An arginine in the first turn of a helix, just after a proline, marks one edge of this site on a peptide maturation system acyl carrier-related protein from Clostridium. Beside it lies a patch of leucine, isoleucine and aromatic side chains. The structures and binding effects described here were computed, not measured, and may be mistaken.

Target sequence: MEAILEKTLDKQQVLDKLSEVIERRFNFSVKEISPSWENELILGSKFGFTPRELIYLFFEVQKEFNLRIPQEHILDGSFKTLAGIADSILQVYESEN

Starting binder: SEEAEELEEAIEEILREFEQKVKGYAEDPKGDEEVRRIIEEVREVLREYLSKLGDEDFRENLRAALPDLRAFLDMFAEDIKEKAEKRKRKRKKR

Backbone model:
Amino acid sequence: MEAILEKTLDKQQVLDKLSEVIERRFNFSVKEISPSWENELILGSKFGFTPRELIYLFFEVQKEFNLRIPQEHILDGSFKTLAGIADSILQVYESEN
Amino acid sequence: SEEAEELEEAIEEILREFEQKVKGYAEDPKGDEEVRRIIEEVREVLREYLSKLGDEDFRENLRAALPDLRAFLDMFAEDIKEKAEKRKRKRKKR
Repeated sequence: MEAILEKTLDKQQVLDKLSEVIERRFNFSVKEISPSWENELILGSKFGFTPRELIYLFFEVQKEFNLRIPQEHILDGSFKTLAGIADSILQVYESEN
Repeated sequence: SEEAEELEEAIEEILREFEQKVKGYAEDPKGDEEVRRIIEEVREVLREYLSKLGDEDFRENLRAALPDLRAFLDMFAEDIKEKAEKRKRKRKKR
């Protein structure tokens, strides 16, 4: 039986919080754009964010999760999808705890 | 002030580098309208930052975020290049 510790951040929990932040801050229901919304390109036609909105999302993520995301996560393309952003959050969270 | 001038030069350099990377895609009359829209949005963000350099708190926040901003512009330029390469391949298809 895999143990899910209460202090261990789960990728699905991160994705759920990301979708909530996006709905609240950008008035956008991301879960409705595709069955695999977490893998949709944020600047792609279904998601439809502008570069401005993606930059704002980056800073909102750092604030909402109270963490600092290293530039390498931007440069390797993690911020092209919500799944990538969630992976970045998990890596930073585990390295700081 | 001297700090504001340094930040202005940094932002202008970042914009010049981005413009250089995307120049062929920005002026293409047959180009993807979404690509041109993304380029113009980046220009507007940077011009907005330039207009806010009079605010000391904004200058401090911007200075800390310059590496992040440069990384995003690199990512945007790669996305533009990739979309243009994909479109070129489709046009060469029989």

The binder's second helix ran past the target's Thr50, Pro51 and Arg52, while its third covered the hydrophobic patch and reached Arg68, Gln71 and Lys80. Each design was compared with the parent sequence, meaning the best one up to that point.

The first design, A71I, was a much poorer predicted binder. The binder's Ala71, in the third helix, had rested against the target's Ile74 and Leu75. No reliable pose emerged with isoleucine, which suggests too little room for a branched side chain.

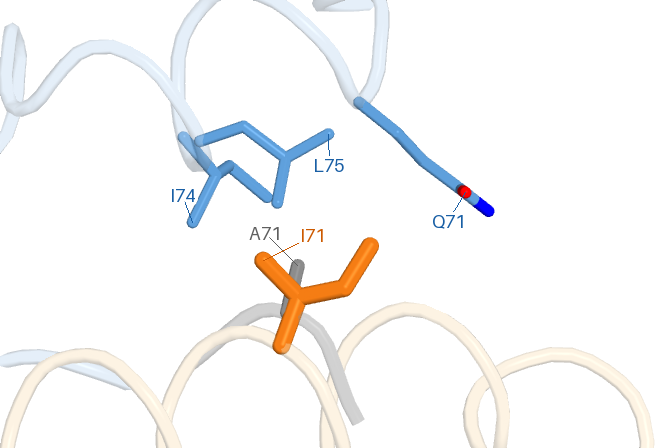
A71I beside target Gln71, Ile74 and Leu75, with the old side chain gray, the new one orange and target residues blue. Each close-up shows one of several predicted models, with close polar atoms joined by dashes; the text follows the consensus of the predictions, so the two can differ.

With E41L, in the second helix, predicted binding was greatly reduced. The glutamate had lain against target Thr50 and Pro51, and the variant could not be placed with confidence. Leucine probably suited the polar start of that target helix poorly.

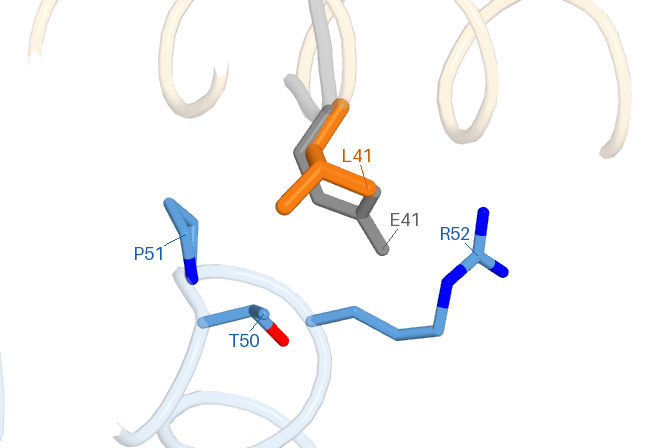
E41L, laid onto the earlier design's pose, near target Thr50, Pro51 and Arg52.

F76V scored far below the parent sequence. The binder's Phe76, in the third helix, had contacted target Leu43, Pro51, Leu54 and Ile55. Valine gave no dependable complex, presumably because it was too short to fill that space.

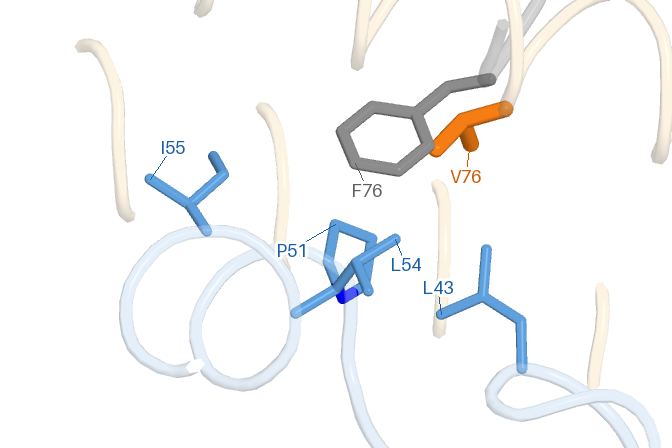
F76V among target Leu43, Pro51, Leu54 and Ile55.

D68W was expected to hurt badly. The binder's Asp68 had touched target Phe58, formed a salt bridge with Arg68 and hydrogen-bonded to Gln71. Tryptophan left the pose uncertain, and its bulk may have crowded this partly polar spot.

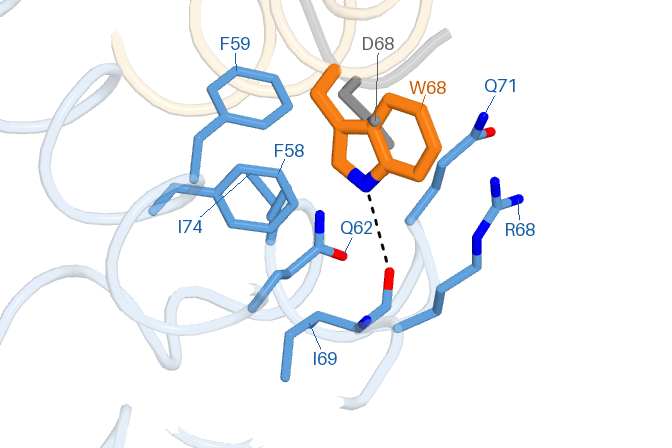
D68W with target Phe58, Arg68, Ile69, Gln71 and their neighbours.

E41D was predicted to bind much more tightly and became the parent sequence. Aspartate kept the contacts with target Thr50 and Pro51 and added a hydrogen bond to the backbone of Arg52. Backbone NH groups in a helix's first turn lack their usual partners, and the shorter side chain apparently set its carboxylate at the right distance to accept one. Leucine could not have made that bond.

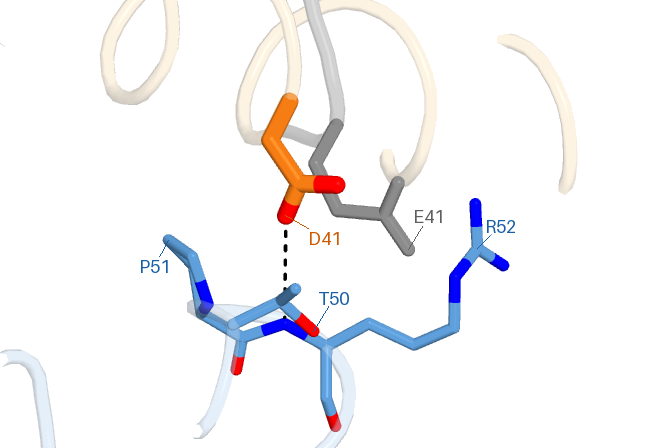
E41D beside target Thr50, Pro51 and Arg52.

A64Q left predicted binding essentially unchanged and was not kept. Neither alanine nor glutamine at this third-helix position made lasting contact with the target.

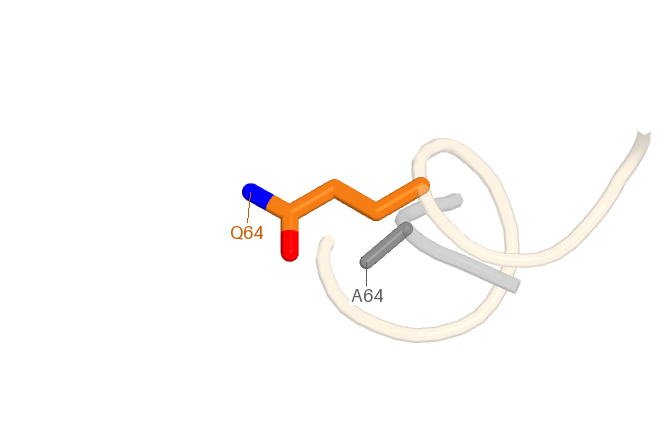
A64Q, with no target residue close enough to draw.

The F76K design was a far poorer predicted binder. It could not be docked convincingly, probably because lysine brought a charge into the hydrophobic cluster where the phenylalanine ring had sat.

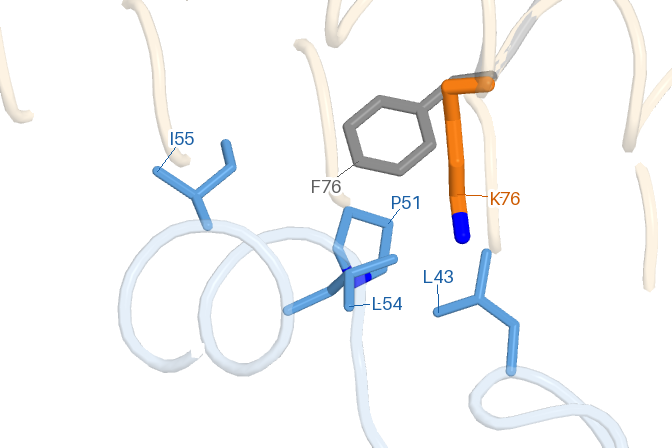
F76K, laid onto the earlier design's pose, among target Leu43, Pro51, Leu54 and Ile55.

F76V, now tested alongside Asp41, again scored far below the parent sequence. The pose was once more unreliable, so the new backbone hydrogen bond evidently could not make up for the missing ring.

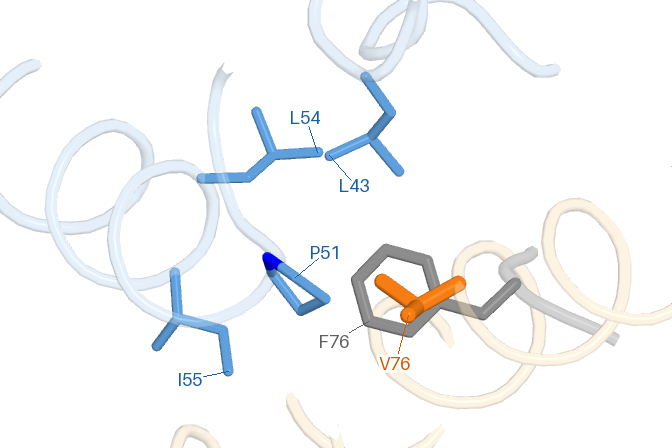
F76V in the Asp41 background, with target Leu43, Pro51, Leu54 and Ile55.

V45A was predicted to bind more weakly. The binder's Val45, in the second helix, had leaned on target Arg52, which alanine only grazed. Binder Glu44 gained a salt bridge to that arginine, but this seemingly did not repay the lost packing.

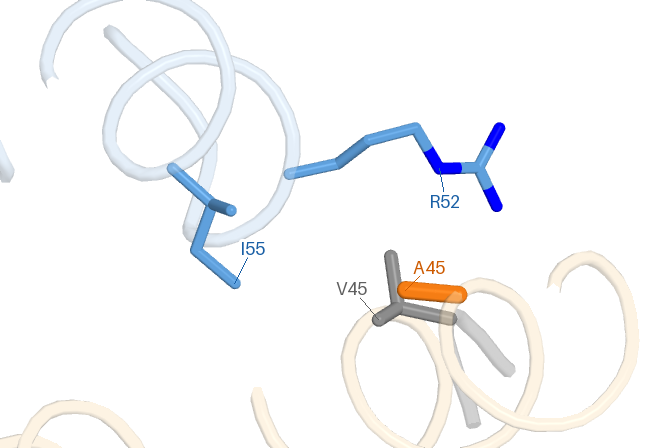
V45A near target Arg52 and Ile55.

Together, R47G and P67I reduced predicted binding. Binder position 47 had no persistent target contact either way, and Ile67 touched target Gln71 as the proline had. Binder Asp41 and Val45 gained packing, but Val42 lost target Pro51 and Asp68 lost its hydrogen bond to Gln71. Glycine may have loosened the second helix, though the substitutions were not tested separately.

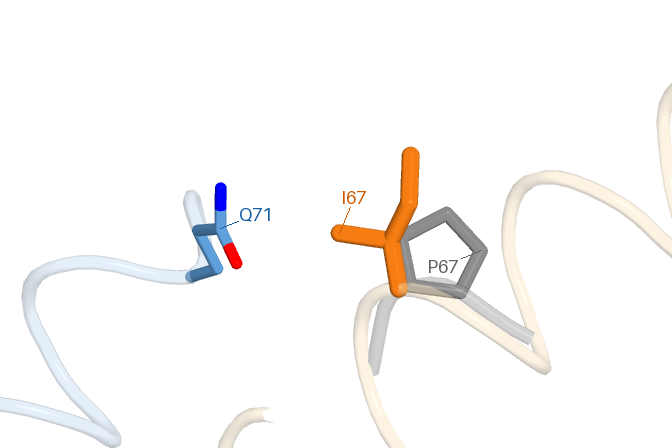
P67I beside target Gln71.

L50I with D68S gave a better predicted binder, and both were carried forward. Binder position 50 stayed out of steady contact with the target. Ser68 still touched target Phe58, but traded the aspartate's bonds with Arg68 and Gln71 for a hydrogen bond to the backbone of Ile69. On the second helix, Asp41 and Glu44 gained salt bridges to target Arg52, and Glu48 hydrogen-bonded to Tyr56. A small hydroxyl side chain may have let the binder settle more closely, although the gain belonged to the pair.

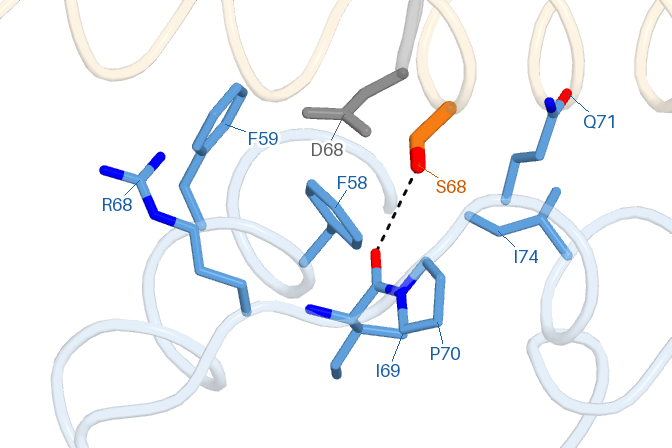
D68S with target Phe58, Arg68, Ile69, Gln71 and their neighbours.

The design combining K21R, in the first helix, with E34M, in the second, scored far below the new parent sequence. Neither position touched the target consistently, before or after. Binder Tyr49 and Phe72 lost contact with target Ile55, while Val45 and Tyr49 reached Tyr56 and Asn61 hydrogen-bonded to Arg68. The contacts did not explain why these substitutions should cost so much.

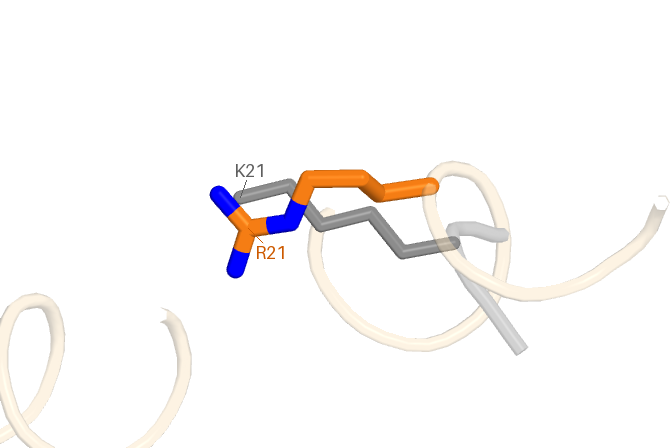
K21R, with no target residue near enough to show.

Predicted binding was sharply reduced by Y49W with M75I. Binder Trp49 kept the tyrosine's contacts with target Ile55 and Phe59, and added packing and a hydrogen bond with Tyr56. Binder Ile75 touched target Ile74, whereas methionine had reached Lys80. The Glu44 salt bridge and Ser68's bond to the target backbone both disappeared. Either substitution might have shifted the binder, and the tryptophan's extra contacts did not rescue the pair.

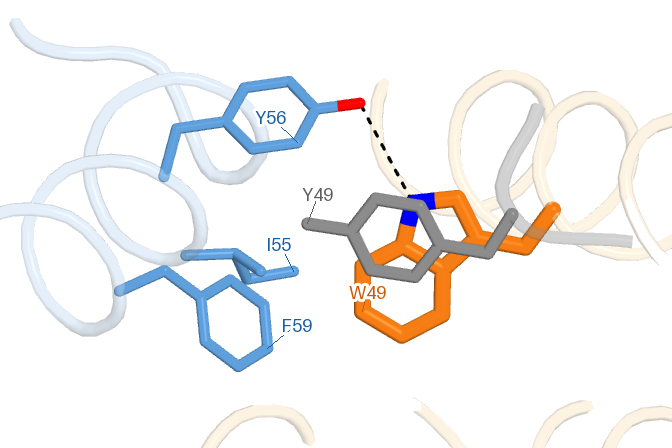
Y49W against target Ile55, Tyr56 and Phe59.

S68Y was expected to hurt. The ring lay against target Phe58, Gln71 and Ile74, and binder Asp41 and Met75 picked up packing, but the hydrogen bond to the Ile69 backbone was gone. So were the salt bridges to target Arg52 and the hydrogen bond to Tyr56. As with tryptophan, bulk here probably disturbed the fit, with effects reaching the other helix.

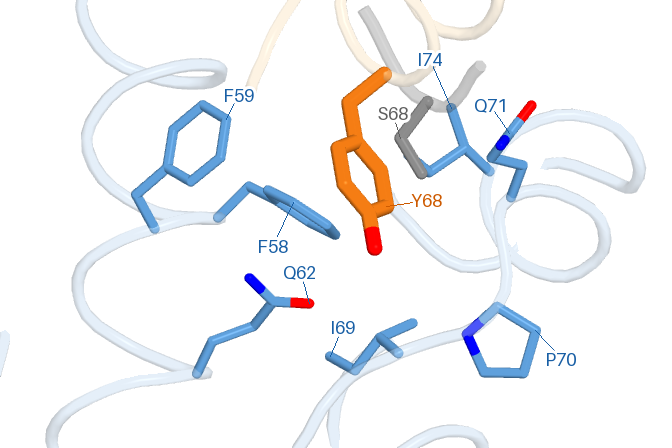
S68Y with target Phe58, Ile69, Gln71, Ile74 and their neighbours.

E48P with F76E made a much poorer predicted binder, and no trustworthy pose was found. Proline removed the glutamate that bonded to target Tyr56 and could have kinked the second helix, while Glu76 put a charge in the hydrophobic cluster. The latter fitted the earlier losses at position 76, but either could have been enough.

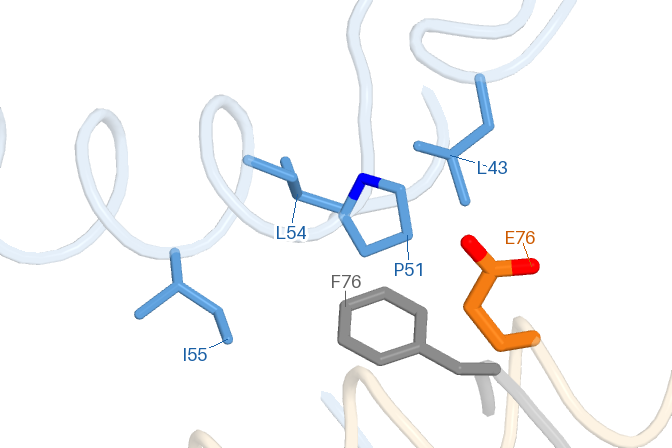
F76E, laid onto the earlier design's pose, among target Leu43, Pro51, Leu54 and Ile55.

D41E with S68A was predicted to bind far more weakly. Binder Glu41 touched target Thr50 but lacked the aspartate's contact with Pro51 and its backbone bond and salt bridge with Arg52. Ala68 stayed against Phe58 with no hydroxyl to offer Ile69, and binder Glu48 lost its bond to Tyr56. The reversal at position 41 agreed with the earlier gain from aspartate, leaving the alanine's share uncertain.

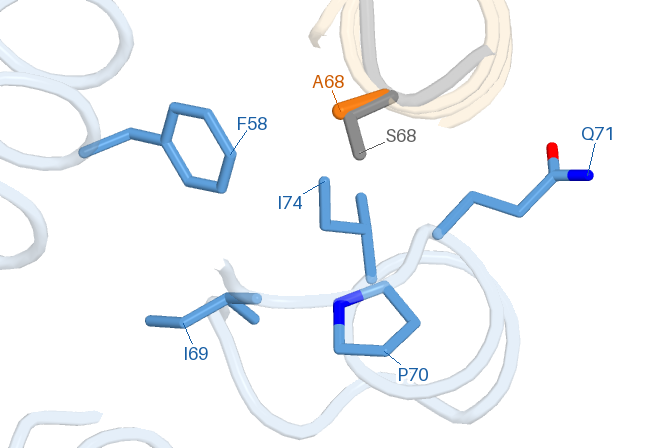
S68A near target Phe58, Ile69 and Gln71.

E44V scored about level with the parent sequence and was not adopted. Valine packed against target Arg52 in place of the salt bridge, and binder Val45 and Leu69 gained contact with Ile55. The salt bridge thus seemed dispensable, or was offset by the added packing.

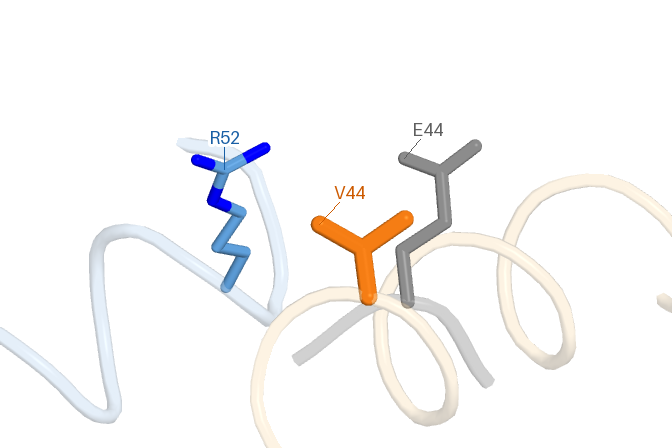
E44V beside target Arg52.

The best design overall carried E41D, L50I and D68S. It was a far better predicted binder than the starting sequence, with a confidently modelled interface.

Final binder: SEEAEELEEAIEEILREFEQKVKGYAEDPKGDEEVRRIIEDVREVLREYISKLGDEDFRENLRAALPSLRAFLDMFAEDIKEKAEKRKRKRKKR

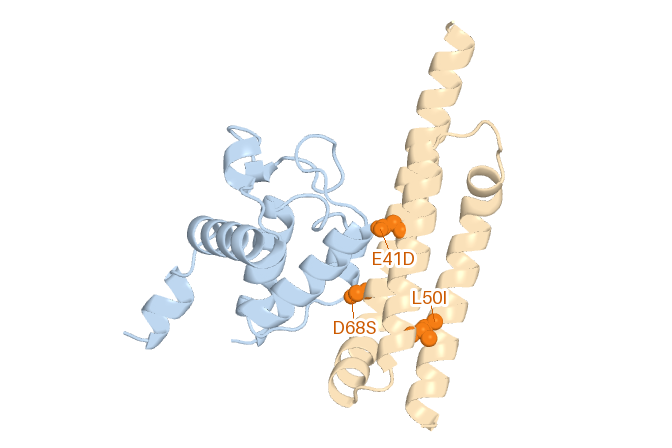
The final complex, with the target pale blue, the binder pale orange and the side chains that differ from the start as orange spheres.

For this target, the predictions favored a hydrophobic centre flanked by short polar side chains that reach the target's backbone. Binder Phe76 filled the space by target Leu43, Pro51, Leu54 and Ile55, and every design replacing it with a smaller or charged residue fared much worse. Binder Phe72 covered the adjoining surface around Phe58 and Phe79, though it was never varied. Position 71 preferred alanine to isoleucine against target Ile74 and Leu75, and position 45 preferred valine to alanine against Arg52.

The clearest predicted gain came from aspartate at binder position 41, bonded to the backbone of target Arg52. Serine at 68 made a similar bond to Ile69, though it arrived together with Ile50. Positions 44 and 64 tolerated the substitutions tried. The predictions argued against leucine or glutamate at 41, aromatic bulk at 68, and added contacts that came at the expense of those backbone hydrogen bonds.